Reshaping a nanobody against a heme NO-binding domain

The target was a heme NO-binding domain-containing protein from Campylobacterales.

Target sequence: MRGVIFTELFELIEDKFGFEMLDDIIVAAALPNDGAYAATGSYPFPELLSIVQQLHLHTQLPIETLLEVFGEYLFSRLLAHHPQFGDTDQLLDFLENVETYIHIEVKKLYPDAELPQFKIVSKDAQRFTFYYVCSKQLHHLAKGLITGASKHFHEPVEIAMTPQEDKSVLFVVTLA

Starting nanobody, numbered sequentially along the chain: EVQLVESGGGLVQAGGSLRLSCVASGIITDPGVMAWYRQPPGNERDWVATILDDQTFYADSVKGRFTVSRDNAKNTLYLQMNSLEPEDTATYYCWDPKRRIWGQGTLVTVSS

The two are predicted to dock like this:
């Protein structure tokens, strides 16, 4: 994973939970680099998981909740660094095209990972349906990213996620 | 220096509603994370709901029935509980994860 995702997660923790919480999590996660991430570096995915697990243990908030919070935060940060993501006029059109942008940004942030696949089922003016295929159970992060996009476009949504027997997740994104 | 005080608990019949409040003493000037937990008699404390900025999250057991909200001007966290069931009987606590502060709790009893 690119070091920028770790530095963004640390900024989120500091902003929302405070300096003492961040320090406690870095100590408790027992990271090989003692939390010294460079934004341009590449680091193992399990280290991100360790930080999130320590945040869960210290805040007592569910991991799914923390991933959704992080996804929304991360979208606002990605948009600030990549203004071209805002060139689309409407949320569901953006989401339909997002496979290319998400894959590009995940390759930058996550160079050695298998990328999630978005298998589009249907799209109309009010609803976008797709299967999310990811072995790392990042569908709550993906929901957070979609929520962040929804706020950027000022188009409120309801997002339904239904786990499938093949470990994919069916997403139904409906304009509210 | 900051204290959390819950109120609004009581006895209610199944299908009824209650609104819990959690008032923070002292000045809380930044948007924060706040949560509701509950402890059923003889059991561990369970997560119920979280509010962070404008985002809300719910345990599956309460989704659609409970609503968490906040009035920042009054430093007050709310839990609107509708369609109450006997399984909702518990002491309800508010939790400030940033400051790691629990409230004293307010008892909710739902009769069948």
């Amino acid at each position: 994973m690119r070091g920028v995702i770790f530095t963004e997660l640390f900024e989120l923790i500091e902003d929302k939970f405070g300096f003492e919480m961040l320090d406690d999590i870095i100590v408790a996660a027992a990271l090989p680099n003692d939390g010294a991430y460079a934004a341009t570096g590449s680091y193992p995915f399990p280290e991100l998981l360790s930080i999130v697990q320590q945040l869960h243990l210290h805040t007592q908030l569910p991991i799914e909740t923390l991933l959704e919070v992080f996804g929304e935060y991360l979208f606002s940060r990605l948009l600030a660094h990549h203004p071209q993501f805002g060139d689309t006029d409407q949320l569901l059109d953006f989401l339909e095209n997002v496979e290319t942008y998400i894959h590009i940004e995940v390759k930058k942030l996550y160079p050695d990972a298998e990328l999630p696949q978005f298998k589009i089922v249907s799209k109309d003016a009010q609803r976008f349906t797709f299967y999310y295929v990811c072995s790392k159970q990042l569908h709550h992060l993906a929901k957070g990213l979609i929520t962040g996009a929804s706020k950027h476009f000022h188009e409120p949504v309801e997002i339904a996620m239904t786990p499938q027997e093949d470990k994919s997740v069916l997403f139904v994104v409906t304009l509210a | 220096e900051v204290q959390l005080v819950e109120s609004g608990g009581g006895l209610v019949q199944a299908g009824g509603s209650l609104r819990l409040s959690c008032v923070a003493s002292g000045i809380i000037t930044d948007p924060g994370v706040m949560a509701w937990y509950r402890q059923p008699p003889g059991n561990e404390r369970d997560w119920v709901a979280t509010i962070l900025d404008d985002q809300t999250f719910y345990a599956d057991s309460v989704k659609g029935r409970f609503t968490v909200s906040r009035d920042n001007a009054k430093n007050t966290l709310y839990l609107q509980m509708n369609s109450l069931e006997p399984e909702d009987t518990a002491t309800y606590y508010c939790w400030d994860p940033k400051r790691r502060i629990w409230g004293q709790g307010t008892l909710v009893t739902v009769s069948s």

Every structure and outcome described here came from a model's prediction, and none from an experiment.

1. We began with Asp54Glu, in the binder's CDR2. Asp54 formed a salt bridge with the target's Lys151, but also sat near the like charge of its Glu72. The variant was predicted to be neither stronger nor weaker than the starting design, which remained our template, the best design so far. Glu54 made no steady contact with the target. Perhaps losing an attraction and a repulsion together cancelled out, or perhaps neither had mattered much.

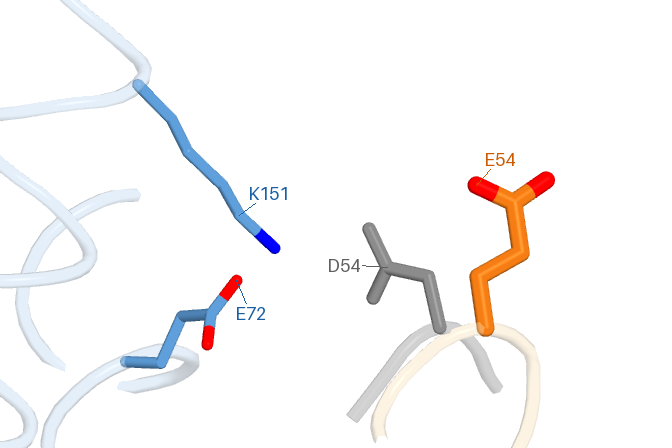
Asp54Glu beside the target's Glu72 and Lys151, with the old side chain in gray, the new one in orange and target residues in blue. Each close-up shows one of several predicted models, with close polar atoms joined by dashes; the text goes by what most predictions agree on, which may be fewer bonds.

2. Next came Pro97Glu, in CDR3, where the proline rested against the target's Phe17, Thr59 and Leu61. Binding held steady, per the model, and the template stayed. Glu97 kept only Phe17, and the nanobody shifted. Its Val33 and Lys98 gained hydrogen bonds to the target's backbone, and its Phe57 reached the target's Leu61. Meanwhile, it lost hydrogen bonds from Tyr37 and Gln55, along with Trp47's contact with the target's Pro62. One set of contacts had apparently been traded for another of similar worth.

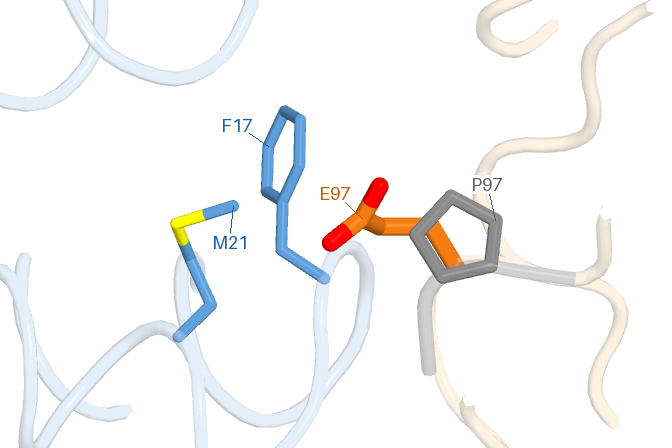
Pro97Glu with the target's Phe17 and Met21, the old binder laid onto the new pose.

3. The swap Ala35Ser added a hydroxyl to a CDR1 residue that only grazed the target's Leu61. With it, the binder's engagement was expected to be severely impaired, and it was not kept. The model could not place the variant with confidence, so there were no new contacts to read. A polar group may have been unwelcome beside the leucine, or may have disturbed the nanobody's own packing.

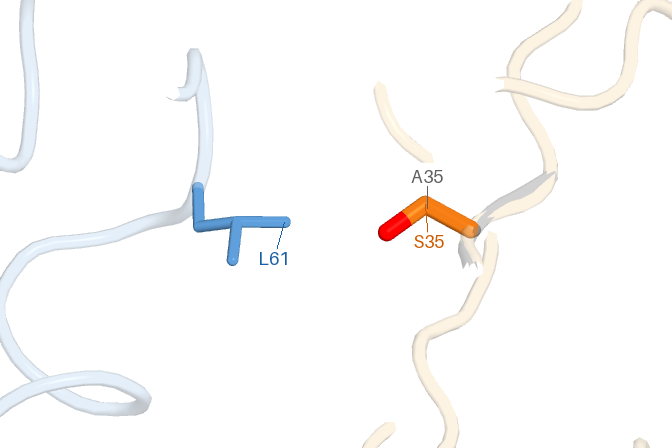
Ala35Ser near the target's Leu61, the variant laid onto the earlier design's pose.

4. With Pro97Ile we returned to the proline that lay against the target's Phe17, Thr59 and Leu61. Per the model, this swap probably lowered affinity, so the template stood. Like glutamate, isoleucine kept only Phe17 and moved the pose, with partly similar gains and losses. This time, though, the binder's Leu52 came away from the target's Lys16, and Val33 gained no backbone hydrogen bond. Those differences may explain why a greasy side chain did less well here than a charged one.

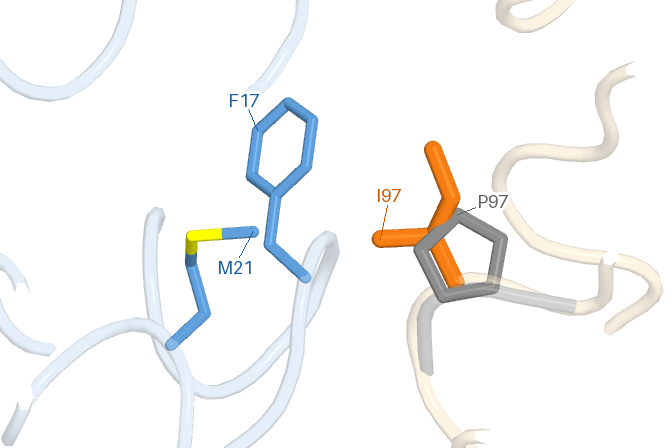
Pro97Ile with the target's Phe17 and Met21, the old binder laid onto the new pose.

5. Ala35Leu put a larger hydrophobic residue in place of the alanine that brushed the target's Leu61. This binder was a far weaker predicted hit than the template and was set aside. Again, no reliable pose emerged. Since serine and leucine both fared badly, the position seemed to call for something both small and nonpolar, although we had no contacts to confirm that.

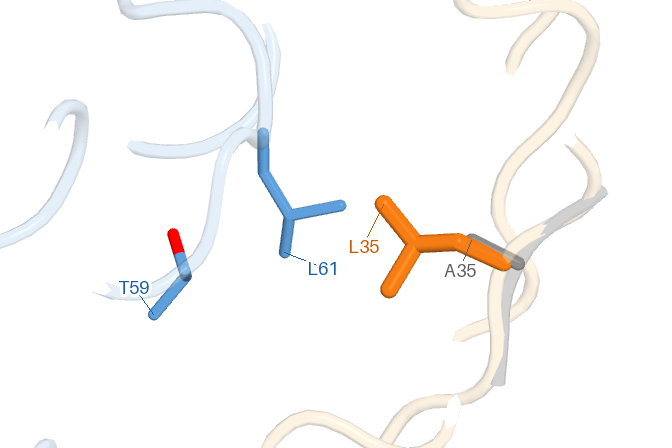
Ala35Leu near the target's Thr59 and Leu61, the variant laid onto the earlier design's pose.

6. The Asp53Tyr variant was built from the same template, in which this CDR2 aspartate made a salt bridge with the target's Lys16. It was computed to be the weaker binder, and we kept the aspartate. Its position on the target was uncertain. Tyrosine is bulky and uncharged, so losing the partner for the lysine was a plausible cause, though crowding could also have contributed.

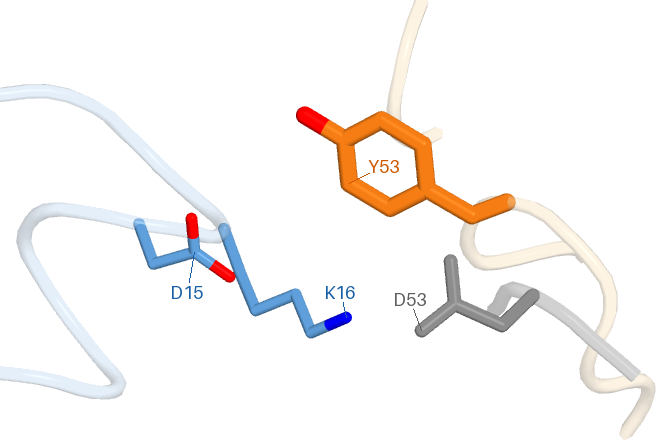
Asp53Tyr with the target's Asp15 and Lys16.

7. We then tried Phe57Gly, removing a CDR2 ring that lay across Thr65, Glu68 and Val69 on a target helix. Binding dropped sharply, per the model, and the template was unchanged. The prediction settled on no trustworthy arrangement. Glycine probably gave up the ring's packing while offering nothing in exchange, and it may also have loosened the binder's backbone.

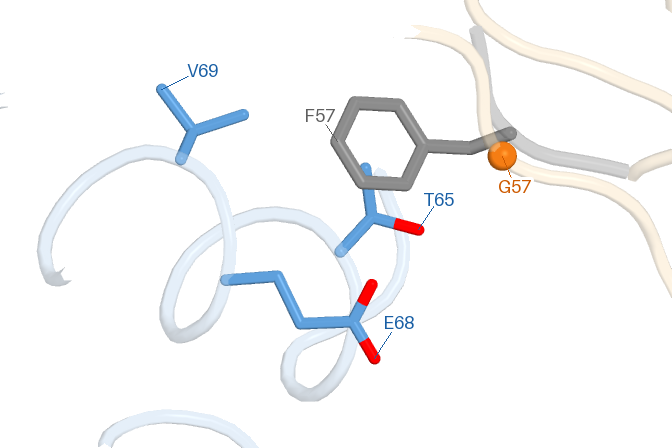
Phe57Gly with the target's Thr65, Glu68 and Val69.

8. Phe57Asn replaced that same ring, which covered the target's Thr65, Glu68 and Val69, with a small amide. Engagement was predicted to be enhanced, and this variant became the template. The pose shifted, with Asn57 now at a target loop, hydrogen-bonding to the backbone of Gln60 and leaning on Pro62. The binder's Val33 paired backbone to backbone with the target's Lys16, Trp47 moved from Pro62 to Gln60, and Asp30 came near the target's Asp15. The hydrogen bonds from Tyr37 and Gln55 disappeared. So the ring was dispensable, apparently provided that its replacement supplied an anchor of its own, as asparagine could and glycine could not.

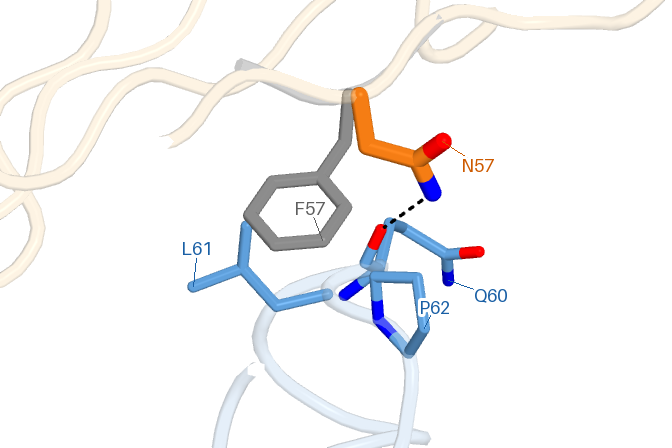
Phe57Asn with the target's Gln60, Leu61 and Pro62, the old binder laid onto the new pose.

9. The following step was Asp30Ser, in CDR1, where the aspartate now faced a like charge in the target's Asp15. According to the model, the swap probably left affinity unaltered, and it was not carried forward. Ser30 hydrogen-bonded to Asp15, and the binder's Lys98 also settled against that residue. On paper this looked like progress, and the contacts did not explain why none followed. Water may have screened the original repulsion.

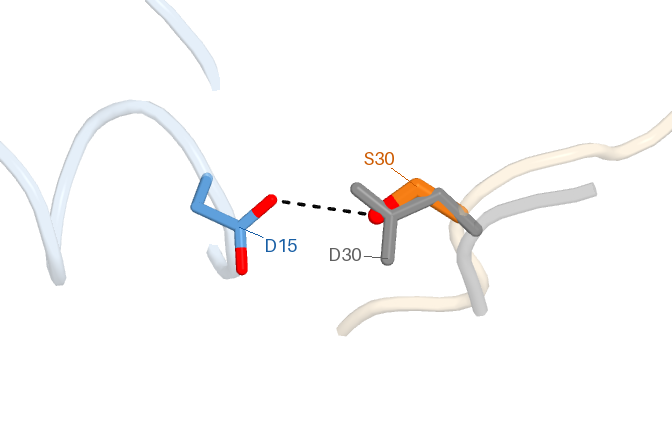
Asp30Ser with the target's Asp15.

10. Pro97Glu came up again, now alongside Asn57, in a template whose proline made only faint contact with the target's Phe17 and Met21. This binder was a stronger predicted hit and took over as the template. Glu97 lay properly against both residues, presumably through the carbon stretch of its side chain, and the neighbouring Lys98 gained packing with the target's Asp15. In step 2, the same swap had sacrificed proline's contacts with Thr59 and Leu61. Here there was little left to sacrifice, which may be why its value changed with the background.

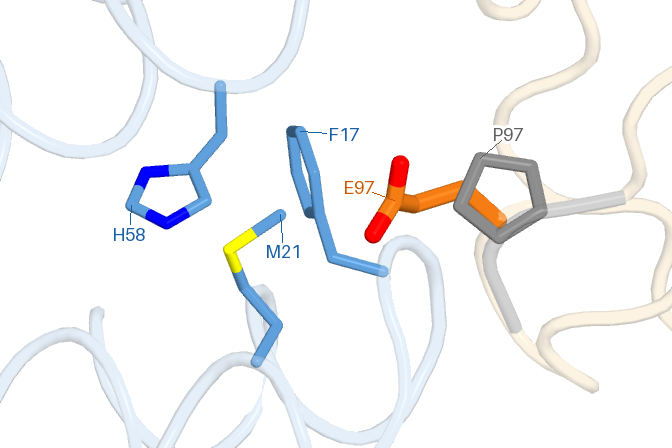
Pro97Glu with the target's Phe17, Met21 and His58.

11. We built Val33Tyr from this template, in CDR1. The valine touched the target's Phe17 and shared a backbone hydrogen bond with its Lys16. The variant was modelled as neither stronger nor weaker, so valine stayed. Tyr33 kept both interactions, reached the target's Thr59 and Leu61, and hydrogen-bonded to the Thr59 backbone. However, the binder's Thr50 lost its own bond to that backbone, and Lys98 left the target's Gly18. The larger residue seemed mostly to take over work that another had been doing.

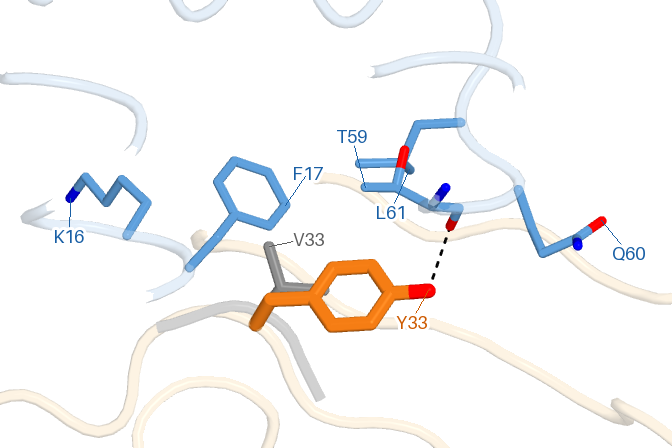
Val33Tyr with the target's Lys16, Phe17, Thr59, Gln60 and Leu61.

12. Then we tried Lys98Tyr, in CDR3. The lysine ran along the target's Asp15, Phe17 and Gly18 and hydrogen-bonded to the Asp15 backbone. Predicted binding fell steeply, and the template stood. Tyr98 covered the same residues but lacked the hydrogen bond, and the binder's Glu97 slipped off Phe17. Covering the surface was apparently not enough. The lysine probably mattered for its hydrogen bond, and perhaps for bringing positive charge to an acidic region.

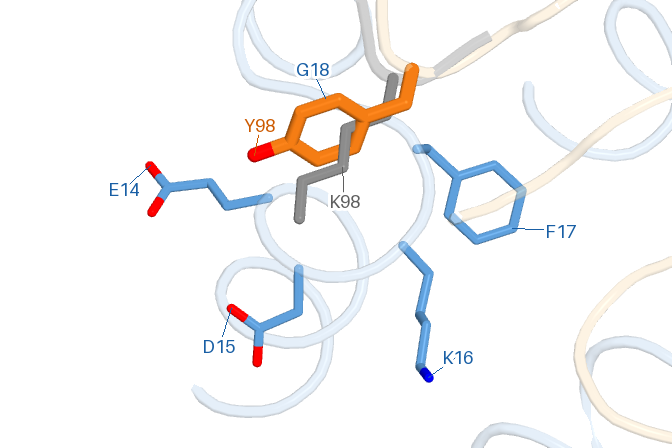
Lys98Tyr with the target's Glu14, Asp15, Lys16, Phe17 and Gly18.

13. Glu97Asp shortened the side chain lying on the target's Phe17 and Met21 by one carbon, while keeping its charge. Engagement was expected to be badly impaired, and we retained glutamate. Asp97 scarcely reached either residue. Negative charge alone therefore seemed not to be the attraction, and step 4 had suggested, in the earlier template, that greasiness alone was not either. Glutamate's length and flexibility may have let it pack while holding its charge clear.

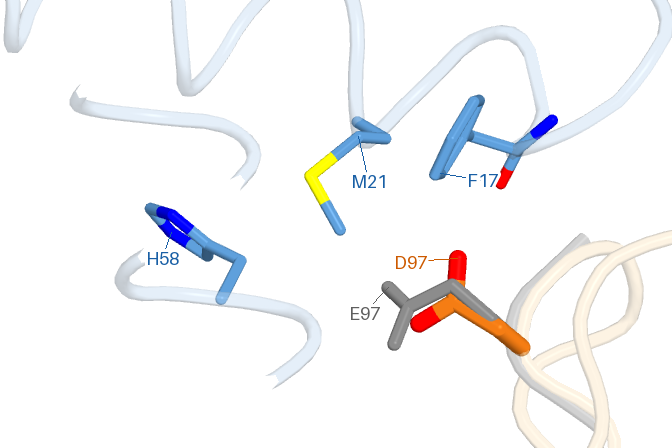
Glu97Asp with the target's Phe17, Met21 and His58.

14. Back in CDR2 came Gln55Arg, at a glutamine that now rested only on the target's Thr65. Per the model, this probably boosted affinity, and the variant became the template. Arg55 kept Thr65, extended to Val69 and formed a salt bridge with Glu68, taking up the helical patch that Phe57 had once covered. A long carbon stem with a positive tip suited that mix of nonpolar and acidic surface, and seemingly outweighed Glu97 losing touch with Phe17.

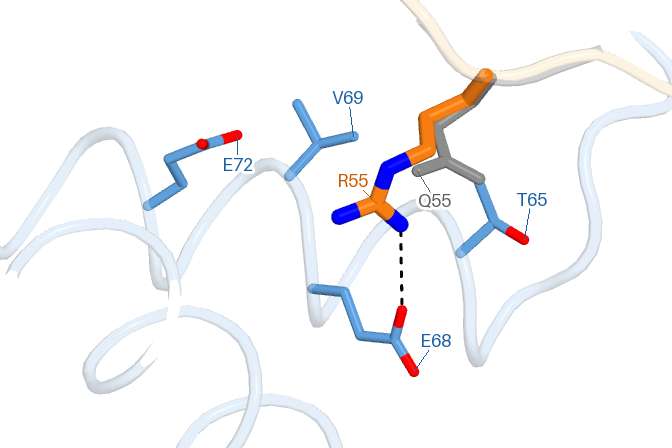
Gln55Arg with the target's Thr65, Glu68, Val69 and Glu72.

15. Arg55Ser put a short polar residue where the arginine touched the target's Thr65 and Val69 and paired with its Glu68. This binder was a weaker predicted hit than the template, so arginine stayed. Ser55 only skimmed Thr65 and Val69, and the salt bridge was gone. That supported the value of reach and positive charge here, though it could not separate the two.

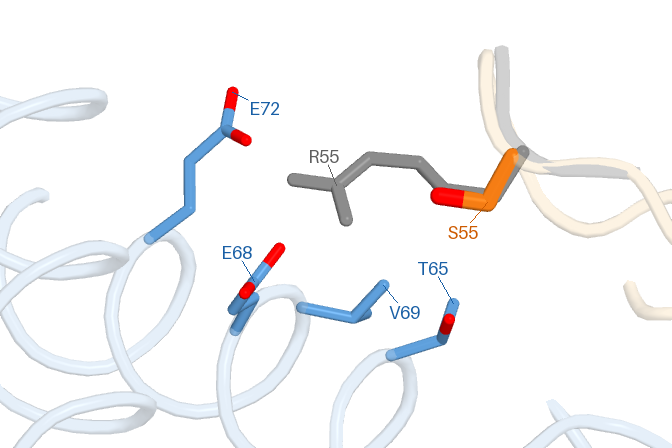
Arg55Ser with the target's Thr65, Glu68, Val69 and Glu72.

The best design overall was thus the one from step 14, carrying Gln55Arg, Phe57Asn and Pro97Glu. It was predicted to bind far better than the starting nanobody, with a confidently modelled interface.

Final sequence: EVQLVESGGGLVQAGGSLRLSCVASGIITDPGVMAWYRQPPGNERDWVATILDDRTNYADSVKGRFTVSRDNAKNTLYLQMNSLEPEDTATYYCWDEKRRIWGQGTLVTVSS

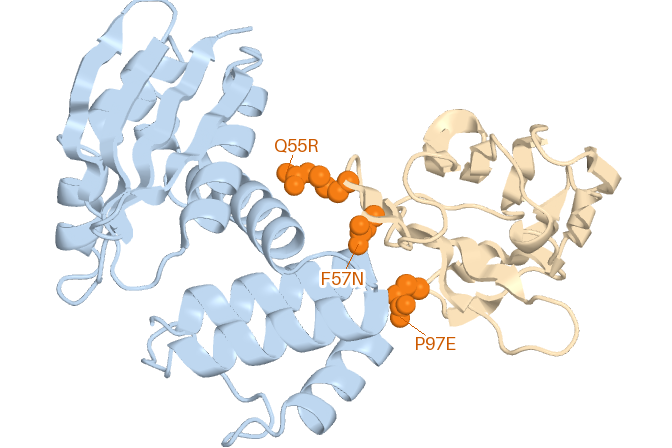
The whole final complex, with the target in pale blue, the binder in pale orange and the side chains that differ from the start as orange spheres.

So what did this target want? Around its Asp15, Lys16, Phe17 and Met21, the predictions favored an acid at binder position 53 to pair with Lys16, a lysine at 98 to reach the Asp15 backbone, and a glutamate at 97 to lie on Met21, once Asn57 was in place. At the target's loop they favored a small hydrogen-bonding amide at 57, and on the adjoining helix a long, positive side chain at 55, facing Glu68.

Other binder residues completed the modelled interface. Val33 bonded to the Lys16 backbone, and tyrosine served about equally there. Thr50 held the Thr59 backbone, Trp47 rested on Gln60, Leu52 sat among Lys16, Phe17, Leu61 and Val69, and Arg100 paired with Glu20 and Asp24, though none of these was varied.

The predictions argued against serine or leucine in place of Ala35, tyrosine at 53 or 98, glycine at 57, serine at 55, and aspartate or isoleucine at 97. They were indifferent to the swaps tried at 30 and 54. Above all, they favored side chains with the reach and chemistry to meet a particular partner, and a swap's worth could change once the pose had moved.